The starting design is a nanobody that sits against a largely helical stretch of gas vesicle protein K from the Terrabacteria group.

Target sequence: MKVSKIKEEAIVSRRLVVLLDELSQELQNTVELLAQLKVKGLTQEQVELILGELSAAISHLHEHTDGLDELIMDEINRFQ

Starting nanobody: EVQLVESGGGLVQPGGSLRLSCTASGMIPDVNIMGWYRQAPGNQRELAATIINQASPIYADSVKGRFTISRDKNTVYLQMNSLKPEDTAVYYCHLLLIYSIVLDEDYWGQGTQVTVSS

Predicted complex (target, then binder):
Amino acid sequence: MKVSKIKEEAIVSRRLVVLLDELSQELQNTVELLAQLKVKGLTQEQVELILGELSAAISHLHEHTDGLDELIMDEINRFQ
Amino acid sequence: EVQLVESGGGLVQPGGSLRLSCTASGMIPDVNIMGWYRQAPGNQRELAATIINQASPIYADSVKGRFTISRDKNTVYLQMNSLKPEDTAVYYCHLLLIYSIVLDEDYWGQGTQVTVSS
Repeated sequence: MKVSKIKEEAIVSRRLVVLLDELSQELQNTVELLAQLKVKGLTQEQVELILGELSAAISHLHEHTDGLDELIMDEINRFQ
Repeated sequence: EVQLVESGGGLVQPGGSLRLSCTASGMIPDVNIMGWYRQAPGNQRELAATIINQASPIYADSVKGRFTISRDKNTVYLQMNSLKPEDTAVYYCHLLLIYSIVLDEDYWGQGTQVTVSS
């Protein structure tokens, strides 16, 4: 016995959705760190801490974006 | 126009508590920082606490462990516990609006007096 219904295919694969969500979260974190550097009255120690977190965020962005453009292009090609 | 409305100051004995609030209204971009600065007589205005979201606040060393900043949308709160005479100051709400890397604006409240007197 079979139930025949045409399922709407997911627009974007689950794997790519997860990767883009992780990128989005890291981007949000990075923007907030950049904004915090504009806070008036920070001590040198507070600025150093924010810069340390920003350096880590930049490294995470580098890792998250490495090869991601190729994955996006692969996803586009799946629609052909 | 952006406006800040502050409340919650007053006179309290050492060891007491006060809760400040400040509500921002107007066109407020998604990336903004709210906080509290304070100015005692004869001193420069100094940072007490700021918060960009509901997490990872920044505190001046002099208030860590005693003050807690929190935020609900466009309203920021400062819970001040274990107050000391050196906390006596005018407390100013501050809103930093960030439009781009190079374009930002800031706004100050009118200030609310906090007096801690033995």

Residues are numbered sequentially along each chain, with no antibody scheme. The nanobody's CDR1 rests on target V31, A35 and V39, while CDR2 runs past target E32, Q36, L42 and Q46. CDR3 gathers around two target lysines, pairing D104 with K38 and D106 with K40, and framework Y37 also holds K40.

All structures and outcomes here are model predictions, so experiments might show different binding effects. Each mutant is built on and compared with the working design, the best so far. Swaps always refer to the nanobody.

## Mutant 1

What does I101E do in CDR3?

It is predicted to be neutral and is not kept. Both isoleucine and glutamate hydrogen-bond to target K38 through the backbone, a contact that needs no particular side chain. The new acid forms no salt bridge.

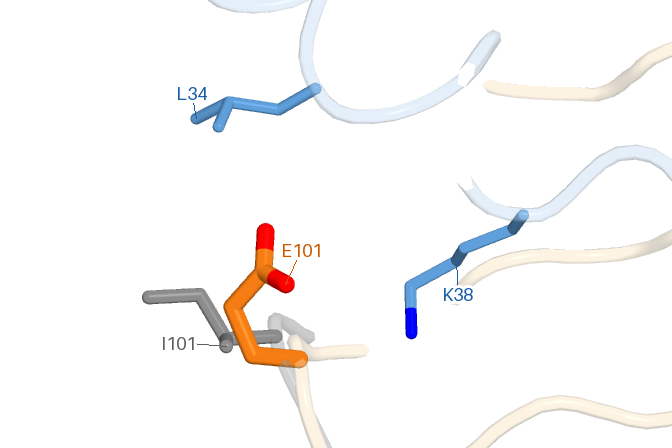
I101E beside target L34 and K38, with the old side chain gray, the new one orange and target residues blue. The close-ups each come from a single predicted structure, whose polar contacts are dashed; only those that persist from model to model count as bonds in the text.

## Mutant 2

How does the CDR3 pair L96E/S100W fare?

It ranks lower. L96 packs against target K38, which S100 only grazes. Glutamate might seem a natural partner for lysine, but it gives up a nonpolar surface suited to lysine's long hydrocarbon stem. The mutant has no reliable pose, so the tryptophan's bulk could equally be responsible.

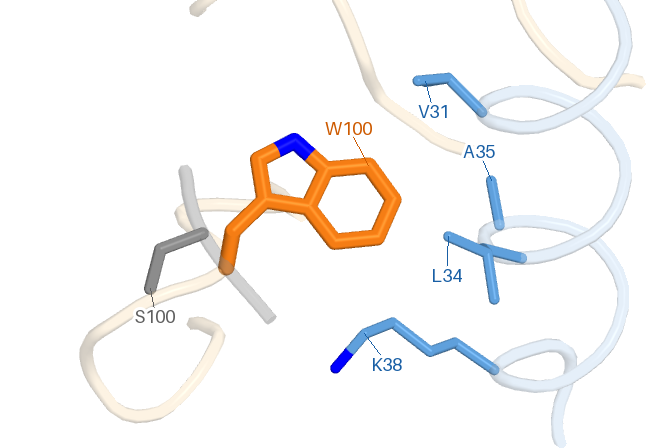
S100W with target V31, L34, A35 and K38.

## Mutant 3

Does I58V, which trims one carbon from CDR2, matter?

Yes, it is predicted to be deleterious. I58 lies against target Q36 and L42, and valine may be too short to reach them as well. The mutant's placement is too uncertain to confirm this.

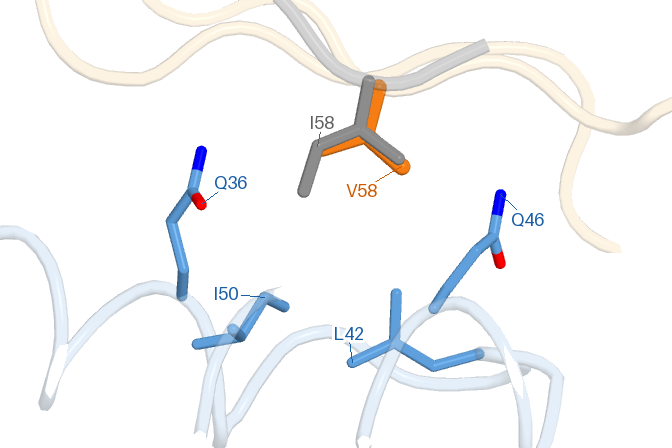
I58V with target Q36, L42, Q46 and I50.

## Mutant 4

What follows from I52K/Y59Q in CDR2?

The mutant is predicted to bind worse. I52 packs on target E32, and Y59 makes a backbone hydrogen bond to target Q46. Lysine could in principle pair with E32, but no dependable pose emerges, and the two swaps' effects cannot be separated.

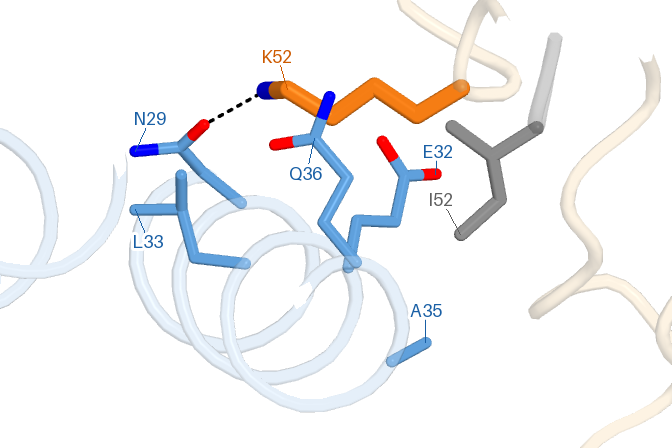
I52K with target N29, E32, L33, A35 and Q36.

## Mutant 5

How does H94R, at the base of CDR3, compare?

It ranks below the working design. H94 only brushes target K40. Arginine would put a full positive charge near that lysine, so repulsion is plausible, though the model cannot settle where this mutant sits.

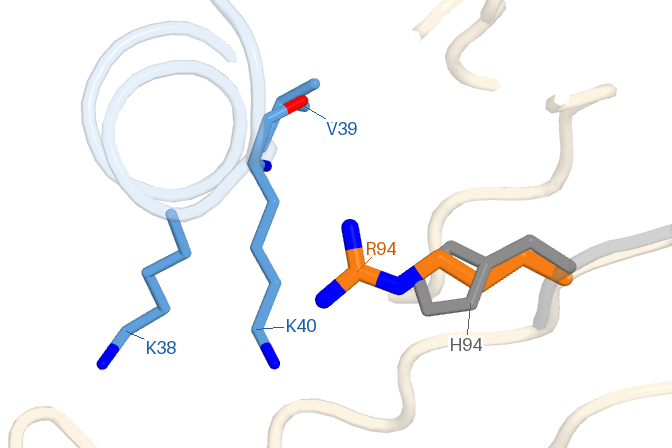
H94R with target K38, V39 and K40.

## Mutant 6

What happens when I33M/T50D alters both CDR1 and CDR2?

The pair is predicted to be strongly deleterious. I33 covers target A35 and V39, with T50 at the edge of V39. A flexible methionine may fit this nonpolar patch less snugly, and an aspartate would be costly to bury there. Without a trustworthy pose, both ideas remain inferences.

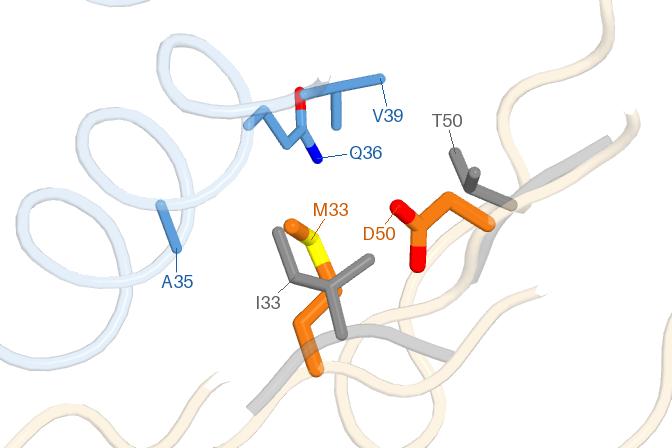
I33M/T50D with target A35, Q36 and V39.

## Mutant 7

What about L96D/S100W, with a shorter acid in CDR3?

This too ranks lower, and its pose is unresolved. Neither acid yields a better design in place of the leucine that packs on target K38. Both mutants also carry S100W, however, so position 96 cannot take the blame alone.

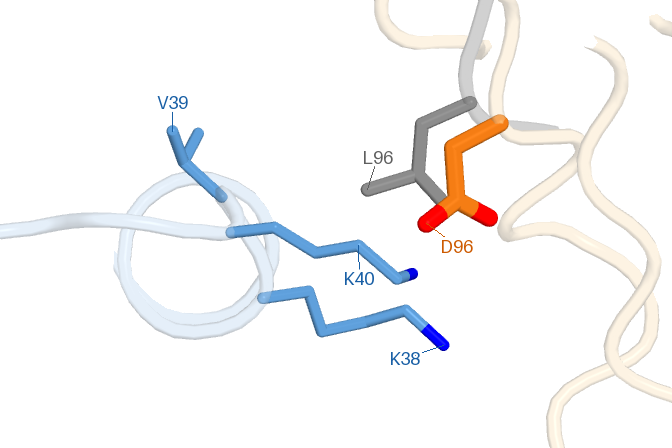
L96D with target K38, V39 and K40.

## Mutant 8

What is the effect of S56N in CDR2?

The swap is predicted to be neutral, so serine stays. S56 has only slight contact with target Q36, whereas asparagine hydrogen-bonds to target E32 and makes a backbone hydrogen bond with Q36. Such bonds may do little more than replace those made with water.

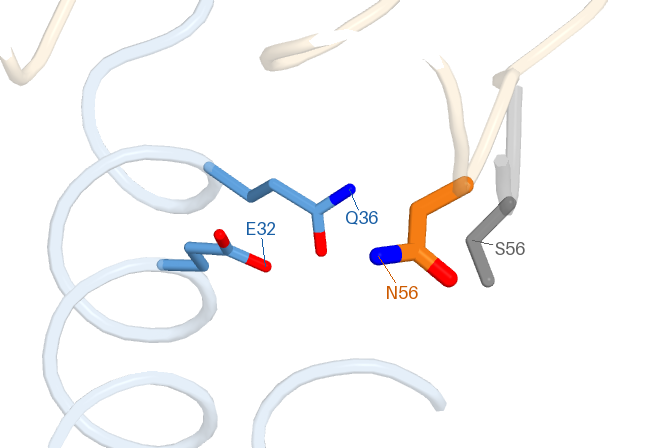
S56N with target E32 and Q36.

## Mutant 9

Where does the CDR3 pair I98L/D104P rank?

It ranks lower, with no clear pose. I98 packs on target A35 and K38, and D104 forms a salt bridge with K38. Proline removes that charge and constrains the backbone, while leucine reshapes the packing. Either could contribute.

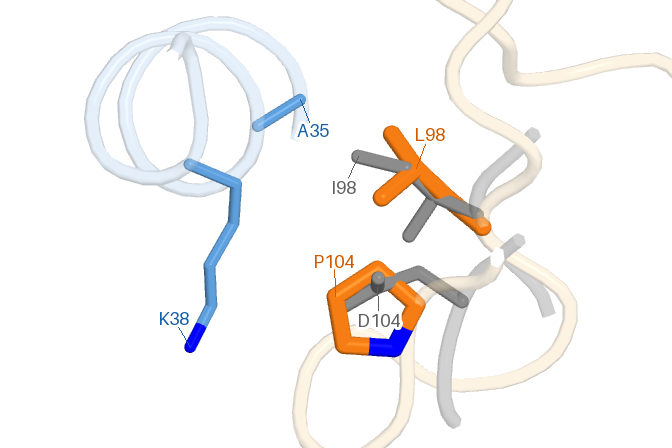
I98L/D104P with target A35 and K38.

## Mutant 10

How do the CDR1 and CDR2 swaps V31T/Y59D turn out?

Together they are predicted to be deleterious. Binder V31 touches the target's own V31, and threonine adds a hydroxyl to this nonpolar contact. Aspartate replaces Y59, which bonds to target Q46, and adds an acid in the region of target E45. Either might hurt, but the pose is too uncertain to tell.

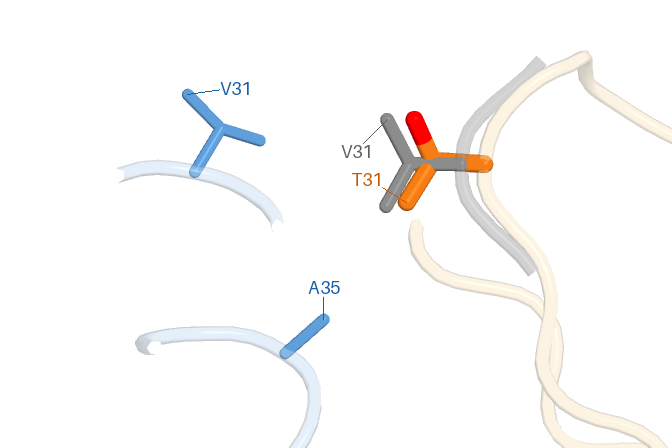
V31T with target V31 and A35.

## Mutant 11

What does T50I/Y59R do in CDR2?

It is predicted to bind worse and cannot be placed reliably. Isoleucine would seem to suit target V39, which T50 hardly reaches. Y59 has now given way to polar, acidic and basic residues in lower-ranking mutants. Its ring may matter beyond the backbone bond to target Q46, although each mutant had another swap.

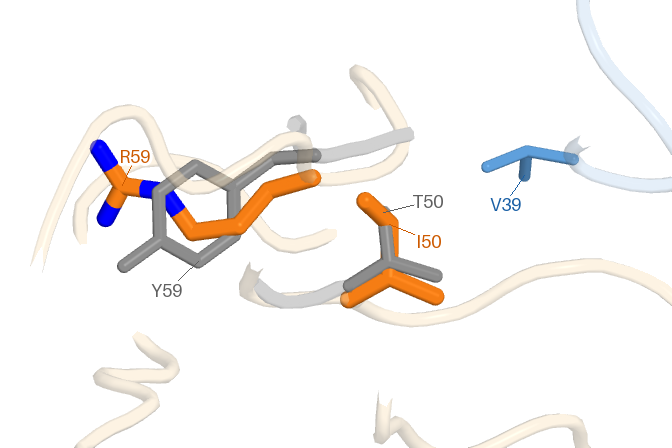
T50I/Y59R with target V39.

## Mutant 12

How does the CDR2 pair N53L/I58M compare?

It ranks lower. Leucine cannot make N53's side-chain hydrogen bond to target E32, and methionine replaces the branched I58 against target Q36 and L42. No firm pose separates these effects, though I58V also suggests that position 58 is sensitive to shape.

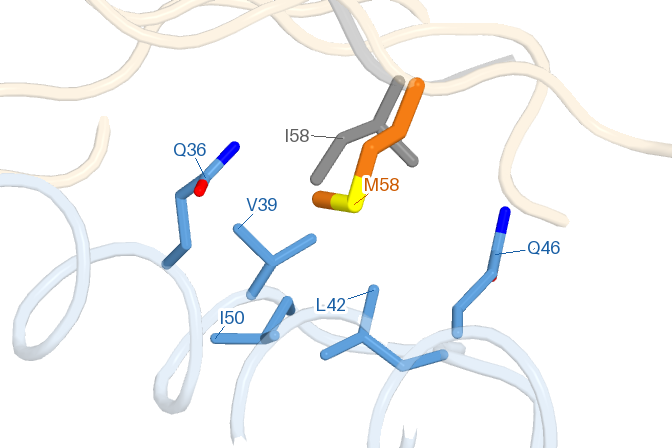
I58M with target Q36, V39, L42, Q46 and I50.

## Mutant 13

What comes of Q54I/I98Y, spanning CDR2 and CDR3?

The mutant ranks far higher and becomes the working design. I98 packed on target A35 and K38, and tyrosine keeps both while adding target V31 and L34. Its broad ring seems well suited to this nonpolar helix face, although I58 loses its packing on target Q36. Neither residue at position 54 makes a steady target contact, which points toward Y98 without isolating it.

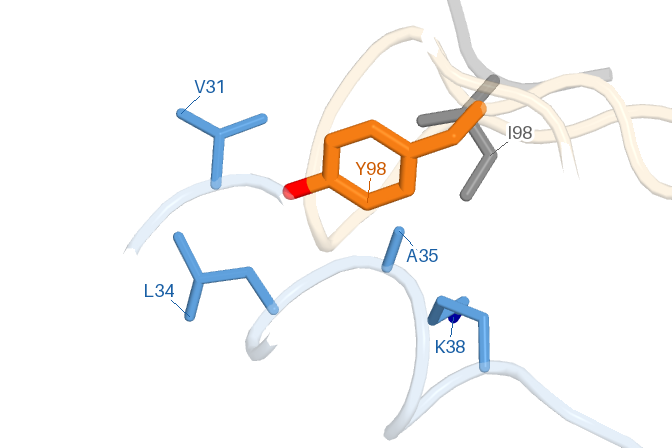
I98Y with target V31, L34, A35 and K38.

## Mutant 14

On this new background, how does I101E/D106W in CDR3 fare?

It is predicted to bind worse. E101 retains the isoleucine's packing on target L34 and K38, plus the backbone bond to K38. W106 lies against target V39 and K40 but gives up the salt bridge to K40. That loss is the likelier cause, since I101E alone was neutral, albeit in the earlier design.

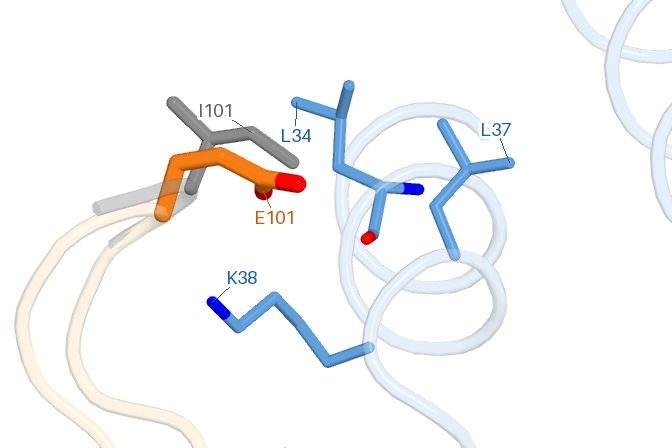
I101E with target L34, L37 and K38.

## Mutant 15

What happens with T50I/L96Y, which enlarges residues in CDR2 and CDR3?

The pair is predicted to be strongly deleterious. I50 packs on target V39, which threonine only skimmed, and Y96 meets target K38 as leucine did. Elsewhere, I101 loses contact with target L34. The added bulk may displace CDR3, but these modest contact changes do not explain so large a drop.

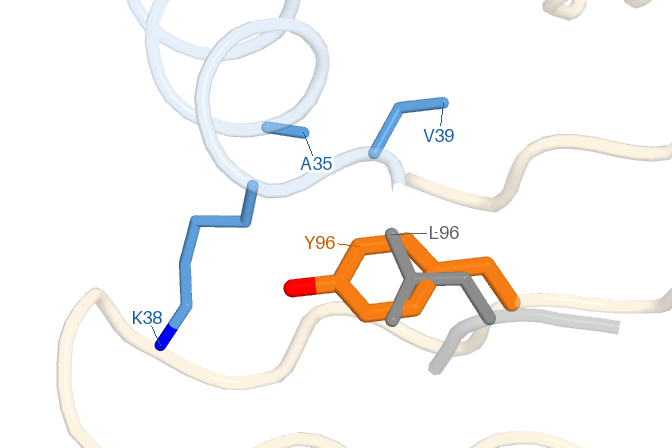
L96Y with target A35, K38 and V39.

## Mutant 16

What does N53R do in CDR2?

It is predicted to be beneficial and is carried forward. Asparagine's hydrogen bond to target E32 becomes a salt bridge, and the longer arginine also hydrogen-bonds to target Q28. Its neighbors engage too: I54 packs on target Q28 and N29, and A55 gains a backbone bond to E32, though I52 loses target Q36. Arginine's reach and charge appear to settle the loop against the helix.

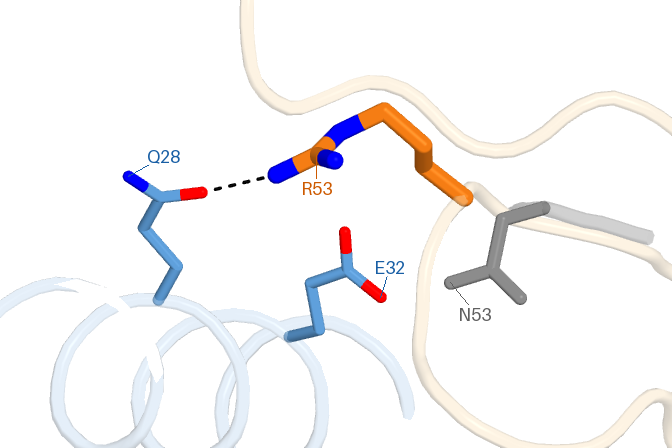
N53R with target Q28 and E32.

## Mutant 17

What about I52R/I54N, on either side of that arginine?

This mutant ranks far lower. R52 keeps the isoleucine's packing on target E32 and adds packing on target L33 and Q36, a hydrogen bond to Q36 and a salt bridge to target E53. Yet N54 merely grazes E32, where I54 had packed on Q28, N29 and E32 and made a backbone bond to E32. Binder R53 also loses its bond to Q28, and A55 its bond to E32. The new contacts apparently cannot repay the loosening of the loop.

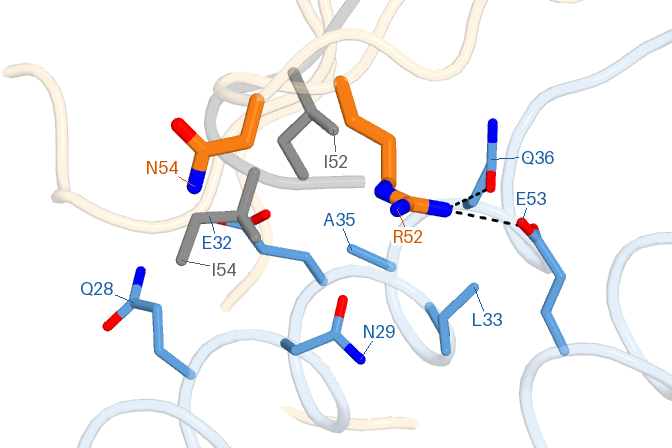
I52R/I54N with target Q28, N29, E32, L33, A35, Q36 and E53.

## Mutant 18

How does A55V/I101F, in CDR2 and CDR3, turn out?

It is predicted to bind better and becomes the working design. V55 keeps alanine's backbone bond to target E32 and adds packing on target E32, L33 and Q36. F101 preserves the contacts with target L34 and K38 and extends to L37. Either gain in nonpolar coverage could account for the result.

Nearby, I52 regains target Q36 as I33 loses it, and D104 stops packing on K38 but keeps its salt bridge. R53's salt bridge to E32 disappears, so that pairing seems dispensable here.

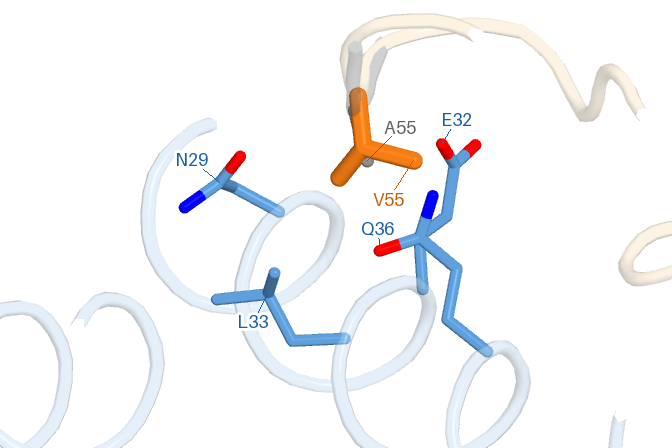
A55V with target N29, E32, L33 and Q36.

## Mutant 19

What does V55Y do at the same CDR2 position?

It ranks lower, so valine stays. Tyrosine only brushes target N29 and E32, giving up valine's packing and backbone bond. R53 loses its hydrogen bonds to target Q28 and E32, and framework L47 leaves target V39. Binder V31 and R53 gain packing on E32, and I33 on Q36, apparently without compensating. The ring is probably too large for this spot.

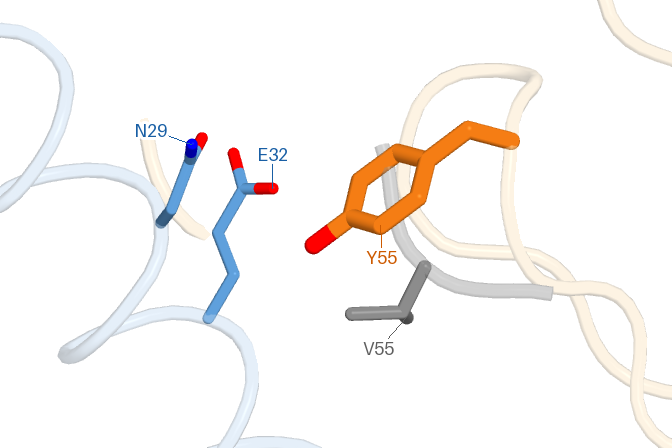
V55Y with target N29 and E32, the old binder laid onto the new pose.

## What the target wants

The best design overall is mutant 18, carrying N53R/Q54I/A55V/I98Y/I101F. It ranks far higher than the start, and its interface is predicted with confidence.

Final nanobody: EVQLVESGGGLVQPGGSLRLSCTASGMIPDVNIMGWYRQAPGNQRELAATIIRIVSPIYADSVKGRFTISRDKNTVYLQMNSLKPEDTAVYYCHLLLYYSFVLDEDYWGQGTQVTVSS

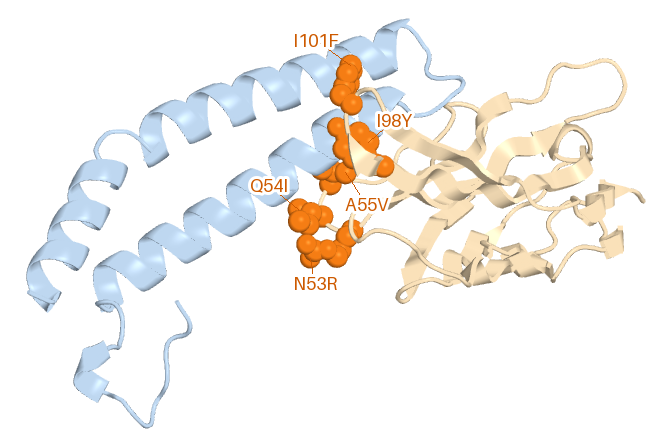
The final complex, with the target pale blue, the binder pale orange and side chains that differ from the start as orange spheres.

The predictions favor broad nonpolar coverage of the target helix. In CDR3, aromatic Y98 and F101 span target V31, L34, A35, L37 and K38, with L96 against K38. Acidic D104 and D106 complement target K38 and K40, and framework Y37 supports the K40 contact. In CDR1, binder V31 and I33 supply compact hydrophobic side chains for target V31, A35 and V39.

In CDR2, the predictions favor a long polar arginine at 53, reaching target Q28, among branched nonpolar residues at 52, 54, 55 and 58. This arrangement accompanies backbone hydrogen bonds to target E32, Q36 and, through Y59, Q46.

The clearest things to avoid are a shorter side chain at 58, a bulky ring at 55 and arginine at 94. Evidence from paired swaps also argues against removing the two CDR3 aspartates, placing charges at 52, or replacing T50, Y59 or L96. Extra hydrogen bonds or salt bridges bring no assured predicted gain, especially when existing packing is lost.